# Side-chain changes in a minibinder against an abasic site processing protein

The site on the target, an abasic site processing protein from Actinomycetes, presents a mixed surface. Tryptophans and prolines lie among charged arginines, hydroxyl groups and exposed loop backbone, so a binder has to cover nonpolar surface while finding partners for the polar groups beside it. Every structure and outcome here reflects how a predictive model sees the interface, and none is a laboratory measurement.

Target sequence: MCGRYATTRTNADLSRFFEAVDLAGELSPSWNVAPTDPVPLIRESVTHAARVLGTARWGLVPPWATDPRQGARMINARAETVATLKAFAPSFARRRCLVPADGWFEWVRDGKRRQAFYLTPADGSPLALAGIWSAWGPEPMLTCSVITTAALGPLAAVHDRMPLILPPERWADWLAGGGDPEPLLRPPATPVLAGIEVRPVGPAVGNVRNNGPELLTPPAEVTLF

Starting sequence of the 63-residue helical minibinder: MSEKEEILAAFTPEEQQALMELQGVTEEEIQAMWDKMTPEEKATKGYVGAIVAALLAKHRARQ

Folding the sequences together gives this model.
């Protein structure tokens, strides 16, 4: 699903980590980013001759769309088809980005019960998720989608999909535009996957109205019992 | 080059055409903006500058 994540880092932290010029304005930390929320992203800028930190609405809206509300259904783009599907292919070819994240949430169904898990680098470092972007309307409104792939290794026990995580050595080729889809979309290597902690969290994150750092911790009520 | 011009330049020609058609911007309107541009503006912004100017003018006229 890959439909919720946390992004709480400051402009200074993101600019330093990604070596990007800060053009984002004020960022609000969120422990419960939901579809259509504004999010930070990293892209190449010809004008600045550098990576830039900006913002986009999560949920890609192509420039030809008649109704921008369709973006709510386009928060993810599957790696298997992103290079060829009409809504995504031009963005994949020319408008790739990195989506910073502290981690993401997945829900594991067991009959009628759903257990939320938070997936995050064990060493506390930020994630760079592979993304694509577009722009809609006259302002324009920037929008983005996170690329997903089949879940691998220990993450497959949690959910059948995962965001495509890009380690730093892949960022330059990813951001450059063009290139062959297969190597660009290859899954992350085993050490990247092994570095991801899978942590149970309480049910509060299921409600998009809840938003605070307590969402990232194991539920206290469970430990009392 | 402005941020709007850079963003539009990242679109394919087909996407630019679809945007112009959706927004009701004609080739004549784009050409008129091009004709108003100084030689320096033409050299730095290219045809994308004319497209952005035509899109902005169309949206102001609708407000």
């Amino acid at each position: 699903m890959c439909g919720r994540y946390a992004t709480t880092r400051t402009n200074a932290d993101l600019s330093r980590f990604f070596e990007a010029v800060d053009l984002a304005g004020e960022l609000s930390p969120s422990w419960n980013v939901a579809p259509t929320d504004p999010v930070p992203l990293i892209r190449e800028s010809v004008t600045h001759a550098a990576r830039v930190l900006g913002t986009a609405r999560w949920g890609l809206v192509p420039p030809w769309a008649t109704d921008p509300r369709q973006g709510a259904r386009m928060i993810n783009a599957r790696a298997e088809t992103v290079a060829t599907l009409k809504a995504f292919a031009p963005s994949f070819a020319r408008r790739r980005c990195l989506v910073p994240a502290d981690g993401w949430f997945e829900w594991v169904r067991d009959g009628k019960r759903r257990q939320a898990f938070y997936l995050t680098p064990a060493d506390g470092s930020p994630l760079a998720l592979a993304g694509i972007w577009s722009a809609w309307g006259p302002e324009p409104m920037l929008t983005c989608s996170v690329i997903t792939t089949a879940a691998l290794g220990p993450l497959a026990a949690v959910h059948d999909r995962m965001p495509l995580i890009l380690p730093p050595e892949r960022w330059a080729d990813w951001l450059a535009g063009g290139g062959d889809p297969e190597p660009l979309l290859r899954p992350p290597a085993t050490p990247v996957l092994a570095g991801i902690e899978v942590r149970p969290v309480g049910p509060a994150v299921g409600n998009v109205r809840n938003n605070g750092p307590e969402l990232l911790t194991p539920p206290a009520e469970v430990t009392l019992f | 080059m402005s941020e709007k011009e850079e963003i539009l330049a990242a679109f394919t020609p087909e996407e630019q055409q679809a945007l112009m058609e959706l927004q009701g911007v004609t080739e004549e309107e784009i050409q008129a903006m091009w004709d108003k541009m100084t030689p320096e503006e033409k050299a730095t912004k290219g045809y994308v500058g004319a497209i952005v100017a035509a899109l902005l003018a169309k949206h102001r006229a609708r407000q």

Changes are always made in the binder. Each round modifies the running best, initially the starting design, and is compared with it.

Round 1. Ala10 to Gln is combined with Thr12 to Trp. Ala10, in helix 1, rests against target Arg95 and Trp133, and its backbone hydrogen-bonds to Arg94 and Arg95. Thr12, in the following loop, only grazes target Pro90 and those arginines. Predicted binding is greatly reduced, and both changes are dropped. The variant has no reliable placement. Added bulk may crowd the interface, but the two effects cannot be separated.

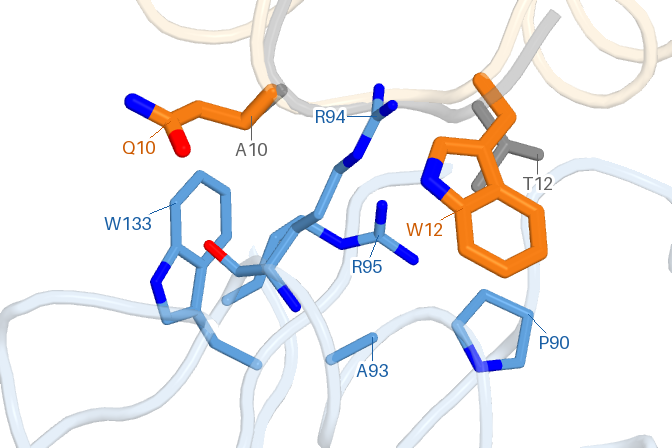
Ala10 to Gln and Thr12 to Trp near target Pro90, Arg94, Arg95 and Trp133, with old side chains gray, new ones orange and target residues blue. The close-ups each come from a single predicted structure, whose polar contacts are dashed; the text goes by what most predictions agree on, which may be fewer bonds.

Round 2. Glu6 to Trp is paired with Thr12 to Asp. Thr12 is marginal to the interface, whereas Glu6, in helix 1, hydrogen-bonds to target Ser45 and Thr47 and to the backbone of Val46 and Thr47. Computed binding goes down sharply, and the starting design stands. No dependable pose emerges, plausibly because tryptophan cannot accept hydrogen bonds as a carboxylate does, though Asp12 may contribute.

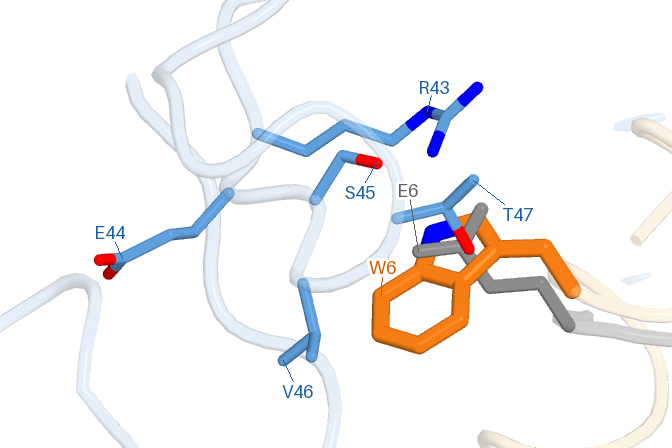
Glu6 to Trp beside target Arg43, Ser45, Val46 and Thr47.

Round 3. The change is Phe11 to Leu, in the loop after helix 1. Phe11 lies against target Pro63, Arg95 and Ala135, with a backbone hydrogen bond to Arg94. The variant comes out far ahead in the prediction and becomes the running best. Leu11 still meets target Pro63 and Arg95. Binder Lys4 and Leu8 replace Ile7 against target Pro140, and binder Leu19 reaches target Trp136. The smaller side chain probably lets both flanking helices settle more favorably.

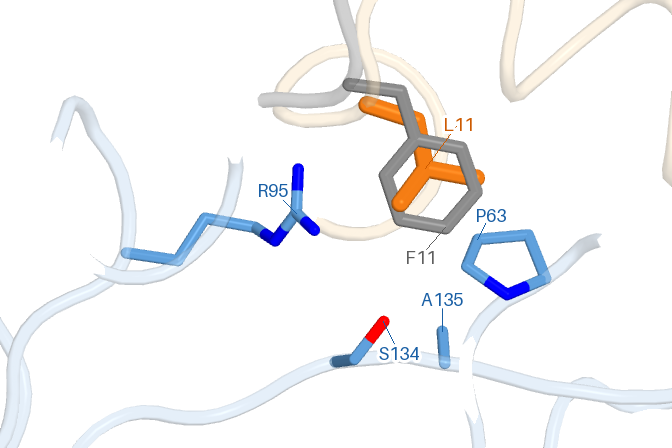
Phe11 to Leu with target Pro63, Arg95, Ser134 and Ala135.

Round 4. Ile7 to Ser alters a helix 1 residue that sits against target Trp133 and Leu142. This is expected to hurt greatly, so Ile7 stays. The model cannot place the variant with confidence. A small polar side chain likely leaves this hydrophobic patch poorly covered.

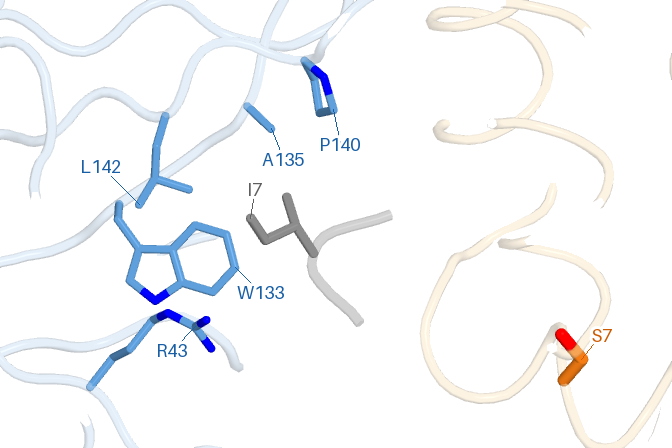
Ile7 to Ser, overlaid on the earlier design's pose, near target Trp133, Pro140 and Leu142.

Round 5. Leu19 to Ile and Leu22 to Ala both fall in helix 2. Leu19 contacts target Pro63, Trp136 and Gly137, and Leu22 contacts target Trp64. The pair is far inferior by the score and is not kept. Ile19 retains only target Pro63, Ala22 has no consistent contact, and binder Gln23 leaves target Gly137. Isoleucine branches closer to the backbone and may reach the target loop less well, although neither change is isolated.

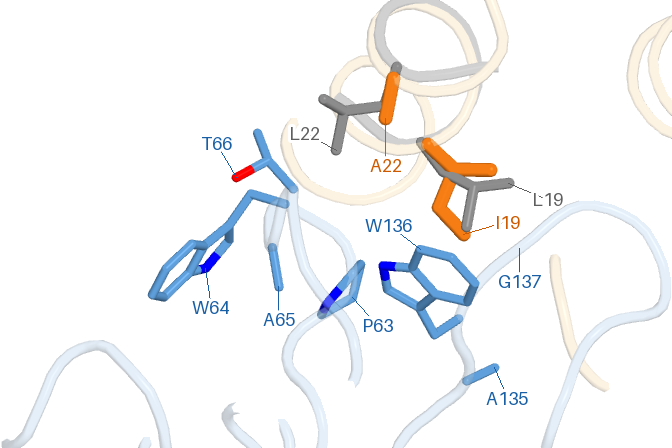
Leu19 to Ile and Leu22 to Ala with target Pro63, Trp64, Trp136 and Gly137.

Round 6. Leu8 to Tyr comes with Leu55 to Tyr. Leu8, in helix 1, touches target Pro140, and Leu55, in helix 5, touches target Pro138. Predicted binding is much reduced, and both leucines remain. The tyrosines keep those proline contacts, and Tyr8 adds a hydrogen bond to the backbone of target Gly137. However, binder Gln23 loses Gly137, and binder Glu6 loses a salt bridge to target Arg43. One or both larger rings may shift the binder at a cost the new bond does not repay.

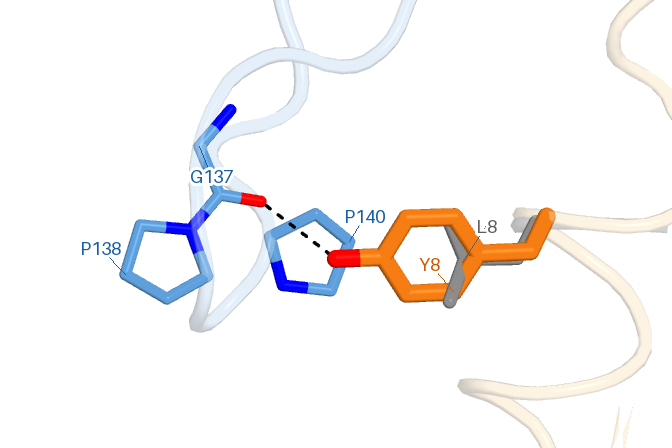
Leu8 to Tyr beside target Gly137, Pro138 and Pro140.

Round 7. Ala10 to Trp is combined with Leu22 to Ala. Ala10 contacts target Arg95 and Trp133, and Leu22 contacts target Trp64. Computed binding goes up, and both changes enter the running best. Trp10 keeps the alanine's contacts and adds target Val46, while Ala22 still touches target Trp64. Binder Glu6 gains packing against target Val46 and Thr47 but gives up its Arg43 salt bridge. Broader nonpolar coverage may help, yet neither change can be credited alone.

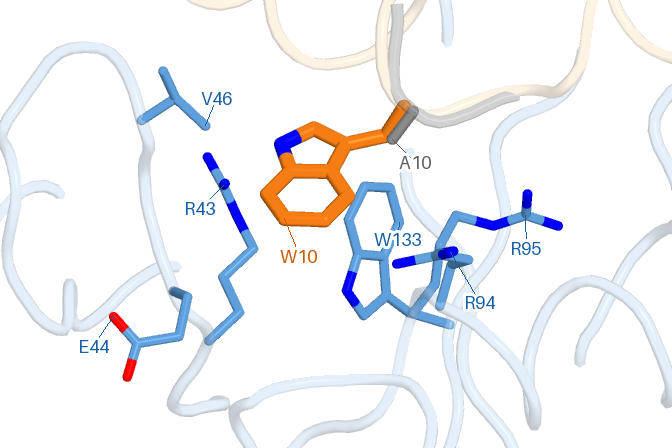
Ala10 to Trp among target Val46, Arg94, Arg95 and Trp133.

Round 8. Glu6 to Arg reverses the charge of the residue hydrogen-bonded to target Ser45, Val46 and Thr47. The variant comes out far behind in the prediction and is set aside. Its position on the target is uncertain. Arginine donates hydrogen bonds where the target's backbone amides need an acceptor, and nearby target Arg43 may also repel it.

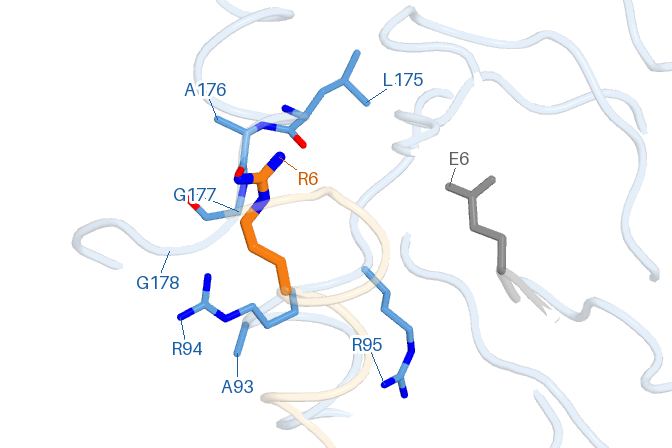
Glu6 to Arg, overlaid on the earlier design's pose, with target Arg94, Arg95 and Leu175 to Gly178.

Round 9. Glu6 to Asp shortens the same partner of target Ser45, Val46 and Thr47 by one methylene. Computed binding goes down steeply, so Glu6 is retained. Asp6 preserves the hydrogen bonds and even adds a salt bridge to target Arg43, so the contacts do not explain the result. Glutamate's extra reach may allow better geometry.

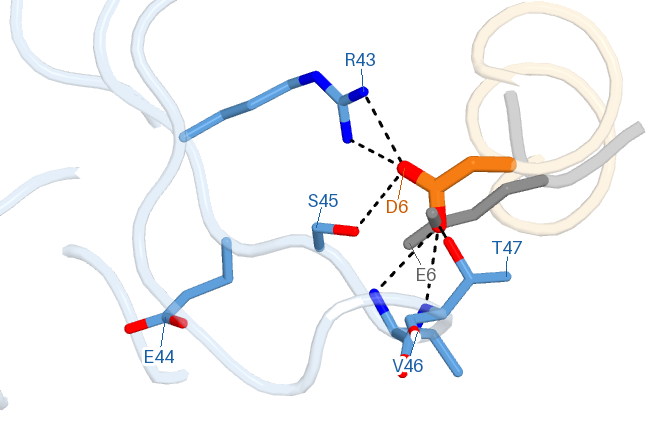
Glu6 to Asp beside target Arg43, Ser45, Val46 and Thr47.

Round 10. Val52 to Leu lengthens a helix 5 residue that has no persistent contact with the target. Predicted binding is improved, and Leu52 is carried forward. It only brushes target Glu139 and Pro140, while binder Leu11 loses contact with target Arg95. These contacts hardly account for the gain, which might instead reflect leucine's greater preference for helices.

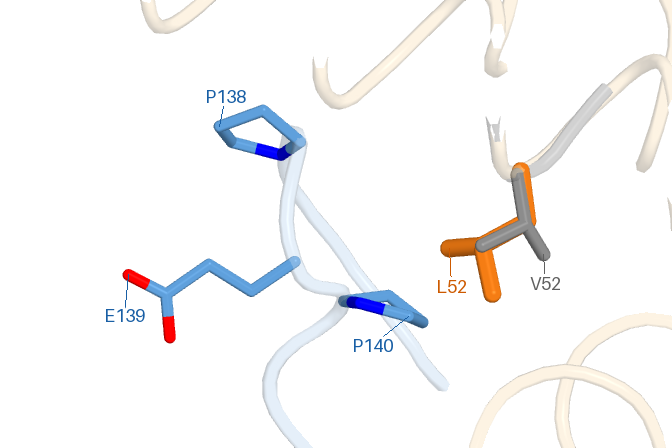
Val52 to Leu near target Pro138, Glu139 and Pro140.

Round 11. Trp10 to Gly removes a side chain lying across target Val46, Arg94, Arg95 and Trp133. Predicted binding is essentially unchanged, and the running best keeps Trp10. Gly10 retains the backbone hydrogen bond to target Arg95. Binder Lys4 and Glu6 gain salt bridges to target Glu139 and Arg43, respectively, which may offset the lost packing.

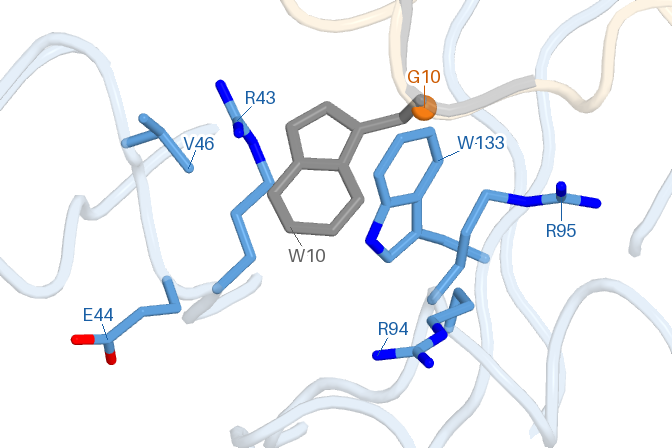
Trp10 to Gly with target Val46, Arg94, Arg95 and Trp133.

Round 12. Leu19 to Trp is paired with Leu56 to Phe. Leu19 rests on target Trp136 and Gly137, while Leu56, in helix 5, skims target Pro138 and Glu139. The pair is expected to hurt considerably and is discarded. Trp19 meets target Pro63 and hydrogen-bonds to the Gly137 backbone but loses Trp136, and Phe56 makes no lasting contact. Binder Ala22 and His59 also lose their target contacts. The bulky indole may displace the helices, though Phe56 could share responsibility.

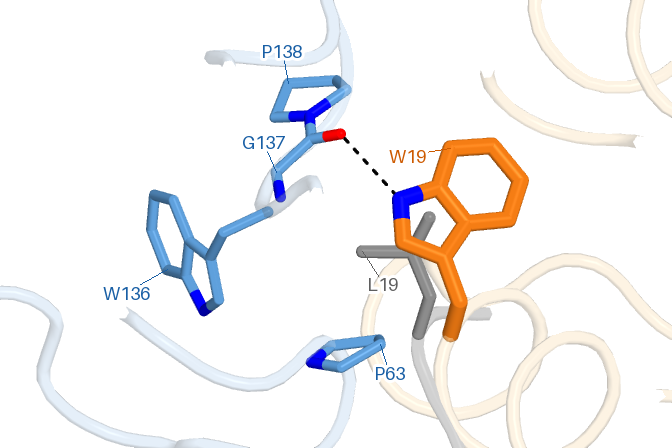
Leu19 to Trp beside target Pro63, Trp136, Gly137 and Pro138.

Round 13. Trp10 to Glu puts an acid where the indole covers target Val46, Arg94, Arg95 and Trp133. The variant is about level by the score, and Trp10 stays. Glu10 lies against target Arg95 and Trp133 and keeps the backbone hydrogen bond, but forms no salt bridge itself. That bond is common to Ala, Trp, Gly and Glu here, suggesting that the backbone matters more than the side chain.

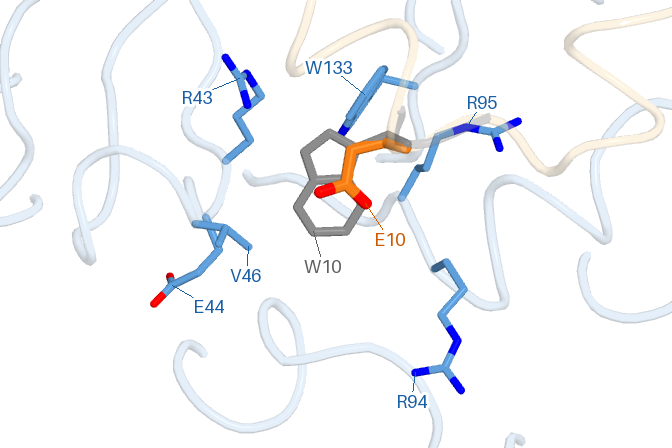
Trp10 to Glu with target Val46, Arg94, Arg95 and Trp133.

Round 14. Glu15 to Asp shortens a helix 2 residue that touches target Pro63 and Pro90 and forms a salt bridge with Arg95. Predicted binding is reduced, so Glu15 remains. Asp15 holds the salt bridge and target Pro63 but loses Pro90, and binder Trp10 loses its backbone bond to target Arg95. The longer chain apparently supplies packing as well as charge.

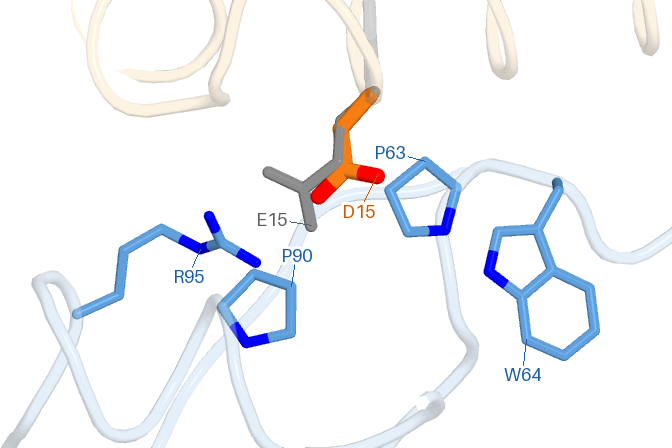
Glu15 to Asp among target Pro63, Trp64, Pro90 and Arg95.

Round 15. Glu3 to Lys accompanies Leu55 to Phe. Glu3, in helix 1, forms a salt bridge with target Arg43, and Leu55 touches target Pro138. The pair comes out behind in the prediction and is not adopted. Lys3 loses the bridge and merely grazes target Leu23, while Phe55 keeps target Pro138. Binder Lys4 also loses its hydrogen bond to the backbone of target Glu139. Charge reversal is a plausible cause, but it is not tested alone.

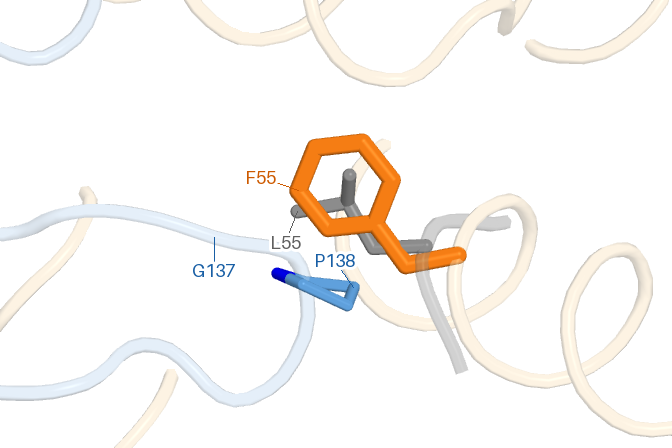
Leu55 to Phe beside target Gly137 and Pro138.

Round 16. Glu6 to Leu is combined with Leu19 to Phe. Glu6 hydrogen-bonds to target Ser45, Val46 and Thr47, and Leu19 contacts target Trp136 and Gly137. Computed binding goes far down, leaving the running best in place. No trustworthy pose results. Leucine's side chain cannot make the glutamate's hydrogen bonds, which probably contributes, while the effect of Phe19 is unresolved.

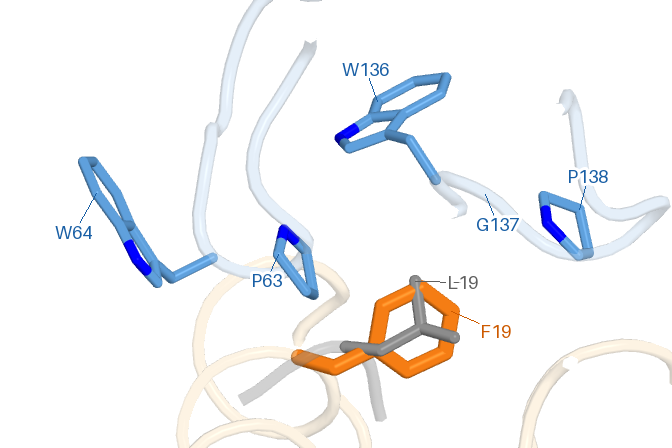
Leu19 to Phe with target Pro63, Trp64, Trp136 and Gly137.

Round 17. Glu6 to Arg and Leu8 to Arg replace, respectively, the partner of target Ser45, Val46 and Thr47 and a residue resting on target Pro140. The variant is greatly inferior by the score, and neither change is kept. The model finds no convincing placement. Arg6 alone has a similar result in round 8, so little can be inferred about Arg8.

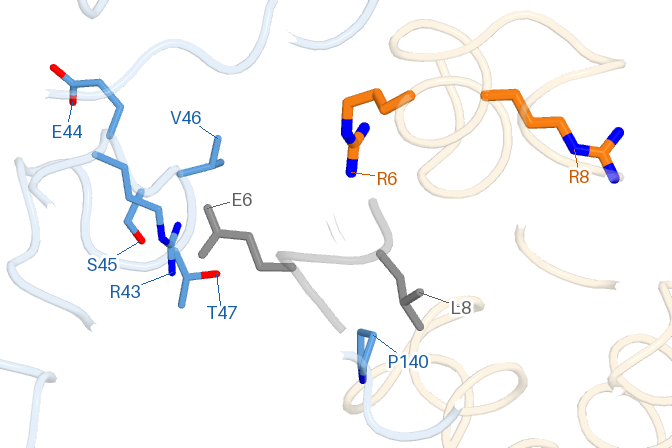
Glu6 to Arg and Leu8 to Arg, overlaid on the earlier design's pose, near target Arg43, Ser45, Thr47 and Pro140.

Round 18. His59 to Ile alters a helix 5 residue that leans on target Pro138. Predicted binding is about unchanged, and His59 is kept. Ile59 makes the same contact, suggesting that this proline needs a surface to rest against more than any chemistry particular to histidine.

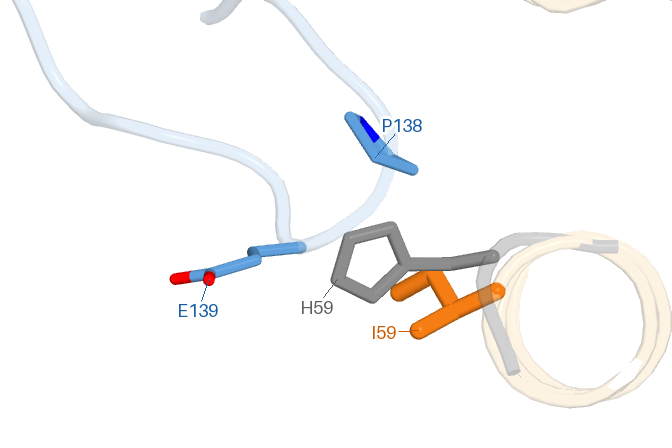
His59 to Ile beside target Pro138 and Glu139.

The best design overall is the one from round 10, which carries Ala10 to Trp, Phe11 to Leu, Leu22 to Ala and Val52 to Leu. It comes out far ahead of the starting design in the prediction, and its interface is modelled with confidence.

Final sequence: MSEKEEILAWLTPEEQQALMEAQGVTEEEIQAMWDKMTPEEKATKGYVGAILAALLAKHRARQ

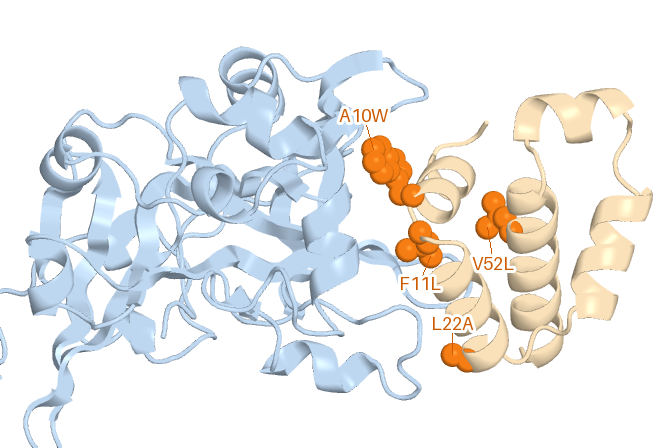
The whole final complex, with the target pale blue, the binder pale orange and the side chains that differ from the start as orange spheres.

Against this target, the predictions favor acidic side chains with enough reach. Binder Glu6 engages target Ser45, Val46 and Thr47, and binder Glu15 pairs with target Arg95 while touching Pro63 and Pro90. Even aspartate is inferior by the score at both positions, especially the first. Binder Glu3 opposite target Arg43 also appears worth keeping, although that evidence comes from a paired change.

For the nonpolar surface, the predictions favor medium aliphatic side chains: binder Ile7 on target Leu142, Leu11 rather than phenylalanine on target Pro63, and Leu52 at the edge of the interface. Paired changes suggest the same for binder Leu8, Leu19 and Leu55 along the target segment from Trp136 to Pro140. Binder position 10 accepts very different side chains while its backbone bonds to target Arg95, position 22 can be as small as alanine, and position 59 takes histidine or isoleucine. The changes expected to hurt are replacing Glu6, shortening Glu15, putting a small polar residue at position 7 and, less certainly, placing aromatic rings where leucines meet that target segment.